# Fitting a minibinder to a Streptomyces monooxygenase

A phenylalanine sits among prolines in a loop near the start of our target, an antibiotic biosynthesis monooxygenase from Streptomyces. The binder is a helical protein of 91 residues.

Target sequence: MSIQPIPAFEPPYVMAVFSNVRTADDSGYPDTLARMKEIVQGNPGYLGYESARTPDGLGITVAYFRDHESLTAWREDLEHQAAMKQGRNDWYESYTLHVATVERSHGFVRNG

Starting binder: SMAGKSEEELERELRKVDKELDELLANKKLVKENPELFEELFMAVMQAESMLNVLESSKSPKTREIAKKNMAVYIEQAREVVKELQERAAQ

Predicted starting complex, target first:
């Protein structure tokens, strides 16, 4: 069975979209993974996560949260903020972060 | 395999691979030597957790069916990578 996109959640919900280009230096990557896992899993409003990277290195990650309070709790995590600062300086050539409310969503799966 | 398991069983299997990922991540040498496998395992566990969140929040039968199928796939992927990493750690 092939993978499907994450199903649409029931609006309203919020999302953070992180677009990035990584540096060639991946020292410290192991500690970053463990910290990212802890930050996300410690947030009870975390809904979902999807990520993809193009062959030329553009990465796009979308993290979904139940509401703004859950997103605020995530943003207040000092370890996440430190990881983003370190990622900007150590792991990323560039990035943008967008925070948005999802007002509408729907999905489709082709029936064969 | 994970196909056909109940939602409760899939959740238990997810908690198991999630704990195994924590244990494997504590082995810094193993992570350094196997970065691609760890990225694969991390992604599979996070995606499976996303599917569980969908099951807990959606009443749509079609959405729930998709989430359950995806969850099973991600858990199976995670189990295979855990097995490989545990074998490498034991050599």
């Amino acid at each position: 069975m092939s993978i499907q996109p994450i199903p649409a959640f029931e609006p309203p919900y919020v999302m953070a979209v992180f677009s990035n280009v990584r540096t060639a230096d991946d020292s410290g990557y192991p500690d970053t993974l463990a910290r990212m896992k802890e930050i996300v899993q410690g947030n009870p409003g975390y809904l979902g996560y999807e990520s993809a990277r193009t062959p030329d290195g553009l990465g796009i990650t979308v993290a979904y949260f139940r509401d703004h309070e859950s997103l605020t709790a995530w943003r207040e995590d000092l370890e996440h903020q430190a990881a983003m600062k370190q990622g900007r300086n150590d792991w990323y050539e560039s990035y943008t972060l967008h925070v948005a409310t999802v007002e509408r969503s729907h999905g489709f799966v082709r029936n064969g | 395999s994970m196909a056909g398991k109940s939602e409760e069983e899939l959740e238990r299997e997810l908690r198991k691979v999630d704990k195994e990922l924590d244990e494997l991540l504590a082995n810094k040498k193993l992570v350094k030597e196997n970065p691609e496998l760890f990225e694969e395992l991390f992604m599979a566990v996070m995606q499976a957790e996303s599917m569980l969140n969908v099951l807990e929040s959606s009443k749509s039968p079609k959405t729930r069916e998709i989430a359950k199928k995806n969850m099973a796939v991600y858990i199976e992927q995670a189990r295979e990578v855990v097995k490989e990493l545990q074998e490498r750690a034991a050599q």

All structures here, and all verdicts on whether binding strengthens, weakens or holds, come from computation rather than measurement. Each variant is built on and compared with the incumbent, the best design so far. Mutations always refer to the binder.

## Binder helix 3 and its surroundings

Q: The starting design has no reliable pose, so its helix 3 residue Val45 has no known partner. What does V45A do?

A: It is computed to be unfavorable. The smaller side chain leaves the pose unresolved, so contacts offer no explanation.

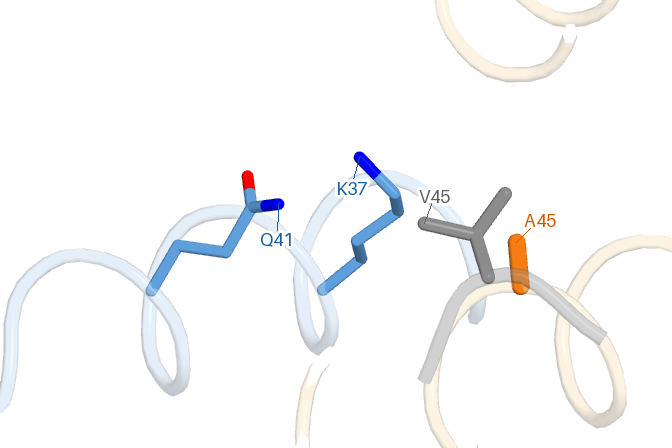
V45A near target Lys37 and Gln41, with the old side chain gray, the new one orange and target residues blue. Only one of the repeated predictions is pictured each time, with dashes for its possible hydrogen bonds; the text counts only contacts that most of the models share.

Q: What about L21M in helix 1 with F38Y, E49R and V54L in helix 3, all positions without established contacts?

A: The set is computed to be unfavorable. The binder still has no clear placement, and no single mutation can be blamed.

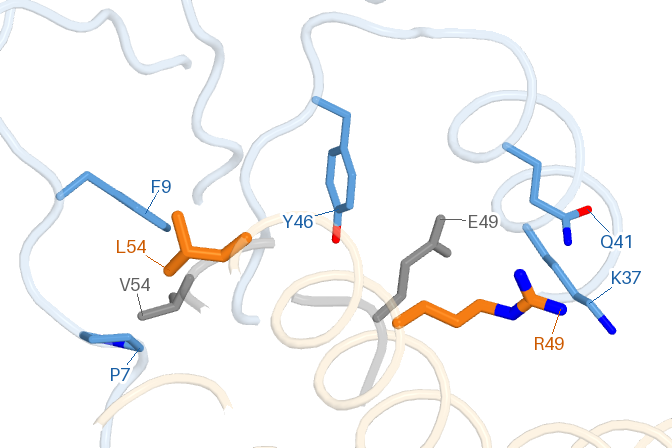
V54L and E49R with target Pro7, Phe9, Lys37, Gln41 and Tyr46.

Q: Binder Gln47, in helix 3, also lacks a defined partner. What if Q47N shortens it?

A: This is computed to be favorable, and the variant becomes the incumbent. A pose emerges in which Asn47 rests against target Ile6 and hydrogen-bonds to Tyr46 and the backbone of Tyr49. The shorter side chain probably holds its amide at the right distance from the target's strand.

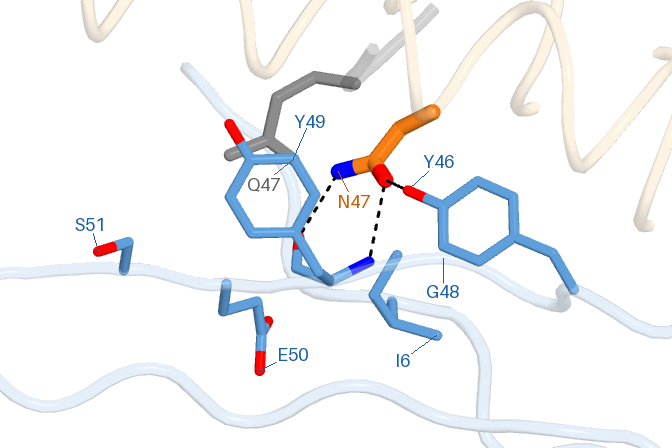
Q47N with target Ile6, Tyr46, Tyr49 and Glu50.

Q: Binder Asn53, farther along helix 3, only grazes target Asn43, Pro44 and Tyr46. How does N53Y fare?

A: It is computed to be strongly unfavorable, and the pose becomes uncertain. There may be no room for a ring against this target loop.

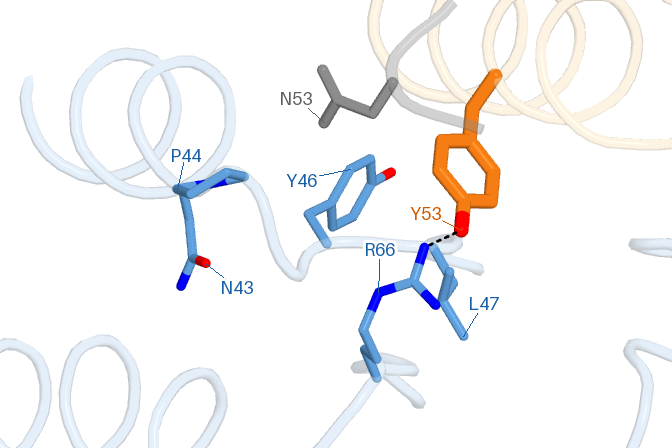
N53Y with target Asn43, Pro44 and Tyr46.

Q: Binder Asn47 contacts target Ile6, Tyr46 and Tyr49. What happens with N47F?

A: The computed effect is strongly unfavorable, with no dependable pose. Phenylalanine is bulkier and cannot make the amide's hydrogen bonds, and either difference could matter.

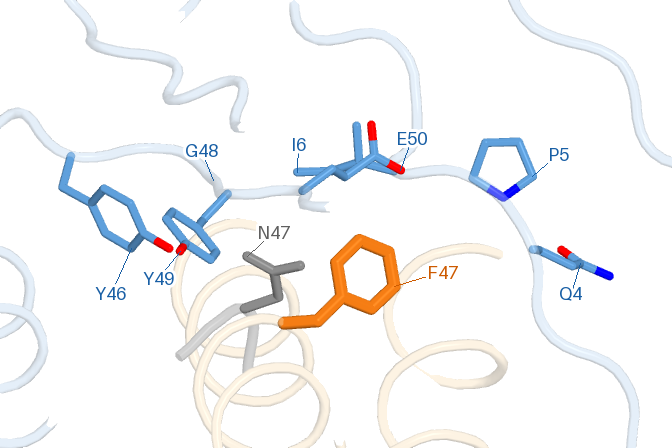
N47F with target Ile6, Tyr46 and Tyr49.

Q: Binder Asp22 forms a salt bridge with target Lys37, Met43 touches Tyr49 and Glu50, Val54 touches Phe9, and Glu80 touches Met1. What comes of D22S, M43I, V54T and E80G together?

A: They are computed to be highly unfavorable, and the binder's placement dissolves. Losing the salt bridge or putting a hydroxyl beside target Phe9 might contribute, but neither is tested alone.

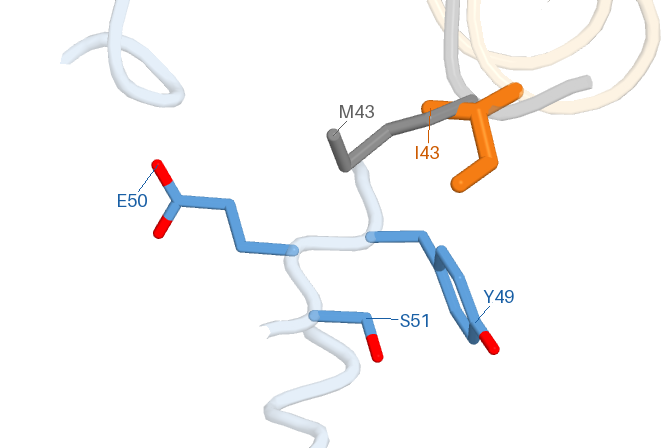
M43I with target Tyr49, Glu50 and Ser51.

Q: In binder helix 3, Phe42 lies against target Leu33, Met36, Lys37 and Tyr49. Met43 meets Tyr49 and Glu50, Glu49 brushes Gln41, and Met51 covers Pro7 and Phe9. How do F42W, M43Q, E49L and M51L fare?

A: The combination is computed to be unfavorable and yields no trustworthy pose. Tryptophan may crowd the target's helix, though the cause could lie with the other mutations.

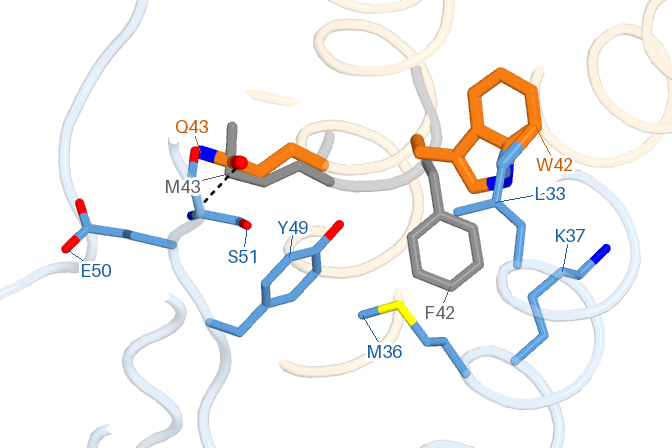
F42W and M43Q with target Leu33, Met36, Lys37, Tyr49 and Glu50.

Q: F42Y alone adds just a hydroxyl to the ring touching target Leu33, Met36, Lys37 and Tyr49. Does that matter?

A: Yes, it is computed to be unfavorable. Tyr42 touches only target Leu33 and Ala34, while binder Leu25 loses Leu33 and binder Lys28 loses Pro30 and Asp31. The hydroxyl seems to fit this largely nonpolar patch poorly, displacing the ring and its neighbors.

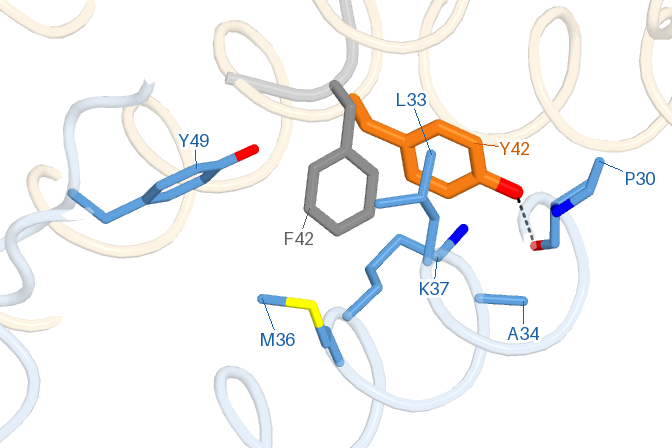
F42Y with target Leu33, Ala34, Met36, Lys37 and Tyr49.

## The phenylalanine loop

Q: Binder Thr63, in helix 4, makes no lasting contact with the target. What does T63D bring?

A: A change computed to be favorable, and a new incumbent. Asp63 lies against target Phe9 and Glu10 and hydrogen-bonds to the Glu10 backbone, while binder Asn53 gains a bond to the backbone of target Tyr46. These gains apparently outweigh the repulsion between Asp63 and Glu10.

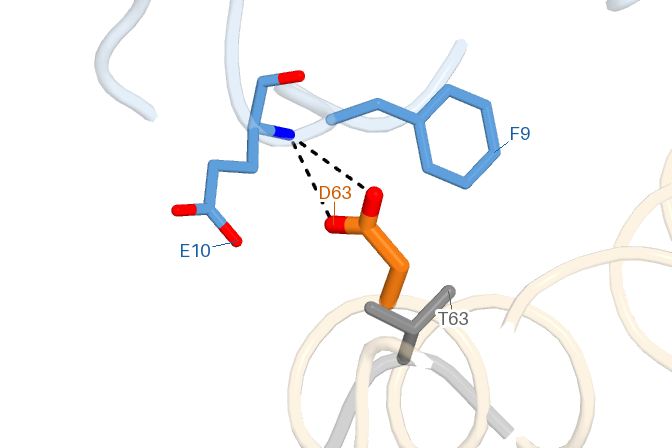
T63D with target Phe9 and Glu10.

## The target's strand and helix

Q: Binder Asn47 touches target Ile6 and bonds to the Tyr49 backbone, with Glu50 nearby. What about N47K?

A: It is computed to be unfavorable. Lys47 keeps Ile6, forms a salt bridge with Glu50 and bonds to the Gln4 backbone, but gives up the Tyr49 bond. Binder Asp18, Leu21 and Asp22 also lose contacts with target Gln41 or Lys37, suggesting that the longer side chain shifts the whole binder.

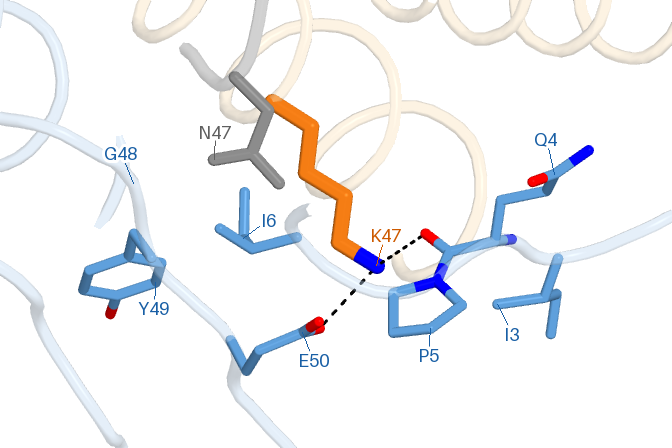
N47K with target Gln4, Ile6, Tyr49 and Glu50.

Q: Binder Asp18 pairs with target Lys37 and Gln41, and Glu39 bonds to Tyr29. Phe42 contacts Leu33, Met36, Lys37 and Tyr49, while Met46 contacts Lys37, Val40 and Tyr49. What follows from D18M, E39D, F42A and M46F?

A: Together they are computed to be unfavorable. Phe46 spreads onto target Leu33 and Met36, and Asp39 keeps Tyr29, but Ala42 retains only Leu33 and Met18 hardly reaches its partners. Binder Ser50 and Asn53 also lose bonds to the target backbone. The relocated ring may not repay these losses.

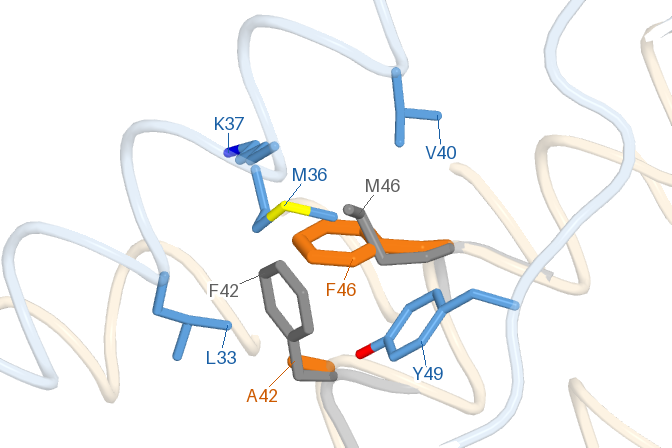
M46F and F42A with target Leu33, Met36, Lys37, Val40 and Tyr49.

Q: Binder Ser50, in helix 3, presses on target Tyr46 and Leu47 and bonds to the backbone of Leu47 and Gly48. What if S50G removes its side chain?

A: The result is computed to be strongly favorable and becomes the incumbent. Gly50 scarcely touches the target, but the backbone of binder Met46 now bonds to target Tyr46, and binder Ile66 reaches Phe9. Although glycine usually destabilizes helices, here it probably lets the helix settle closer.

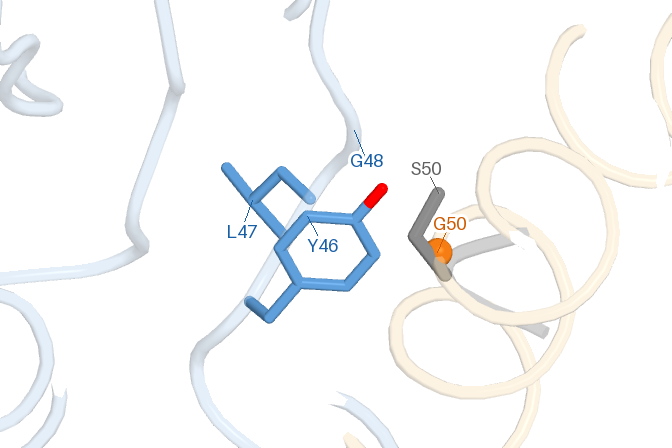
S50G with target Tyr46, Leu47 and Gly48.

Q: Binder Asp18 engages target Lys37 and Gln41, Val31 in helix 2 touches Pro30, Met43 touches Tyr49, and Glu49 touches Gln41. How do D18S, V31F, M43H and E49L fare?

A: This set is computed to be favorable and is carried forward. Ser18 hydrogen-bonds to target Lys37, Phe31 covers Tyr29, Pro30 and Leu33, His43 adds a bond to Glu50, and Leu49 meets Lys37 and Gln41. Binder Phe42 loses Met36 and Lys37, and Asn47 its Tyr46 bond. Broader packing may explain the gain, but credit belongs to the group, especially as E49L also appeared in an unfavorable set.

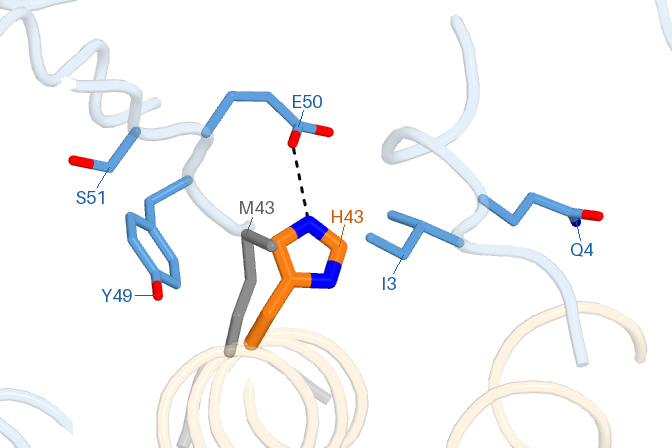
M43H with target Tyr49, Glu50 and Ser51.

Q: Binder Leu25, in helix 1, sits on target Pro30, Leu33 and Ala34. What does L25M change?

A: Little: it is computed to be neutral, so the incumbent stays. Met25 keeps Leu33 and Ala34, though contacts with Pro30 and Phe9 thin out. Either nonpolar side chain seems adequate.

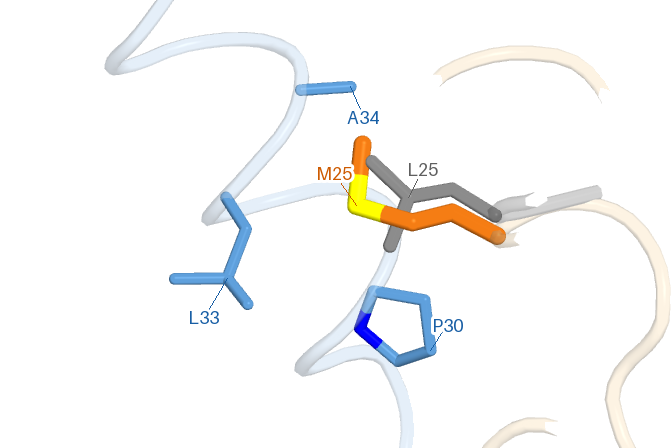
L25M with target Pro30, Leu33 and Ala34.

## Binder helix 4 and the target's N-terminus

Q: Binder Glu80 touches target Met1. What happens when E80K reverses its charge?

A: Predicted binding is essentially unchanged, and Glu80 stays. Lys80 finds no stable partner, so this peripheral contact likely contributes little.

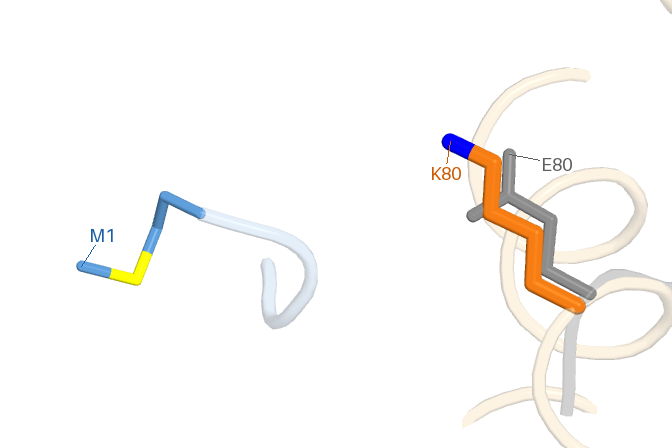
E80K with target Met1.

Q: Binder Ile66 rests on target Pro7 and Phe9. How does I66G fare?

A: It is computed to be about neutral and is not adopted. Gly66 only skims Pro7, binder Ala67 loses target Phe9, and binder Asn70 loses its bond to Gln4. The contacts do not explain why these losses cost so little.

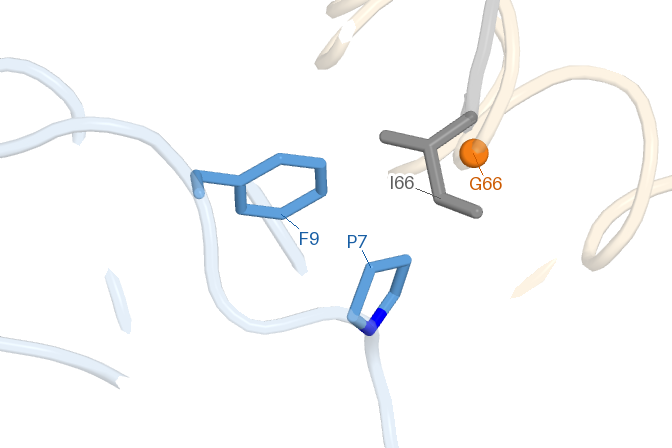
I66G with target Pro7 and Phe9.

## What this target wants

The best design carries D18S, V31F, M43H, Q47N, E49L, S50G and T63D. It has a confidently modelled interface and is computed to be far more favorable than the start.

Final binder: SMAGKSEEELERELRKVSKELDELLANKKLFKENPELFEELFHAVMNALGMLNVLESSKSPKDREIAKKNMAVYIEQAREVVKELQERAAQ

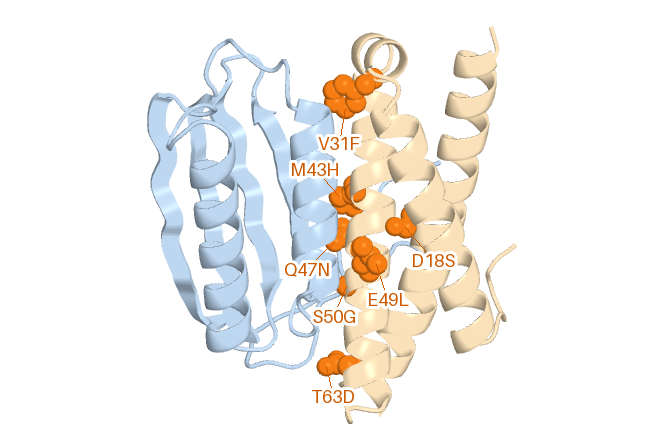
The final complex, with the target pale blue, the binder pale orange and side chains that differ from the start as orange spheres.

The predictions favor a close fit between binder helix 3 and the target's strand: asparagine at binder position 47 to bond with the Tyr49 backbone, glycine at 50 to leave room, and a compact asparagine at 53 for the backbone of Asn43 and Tyr46.

Around this center, they favor nonpolar binder residues Leu25, Phe31, Phe42, Met46 and Leu49 along the target's helix, with Asp22 pairing with target Lys37 and His43 with target Glu50, though most of these are not tested singly. Target Phe9 is met by binder Met51, Val54 and an aspartate at 63 that bonds to the adjacent backbone. Binder positions 25, 66 and 80 tolerate the changes tried.

The predictions discourage longer or aromatic side chains at binder position 47 and tyrosine at 42 or 53. Here, a new salt bridge or hydrogen bond appears worthwhile only if the rest of the binder can stay closely seated.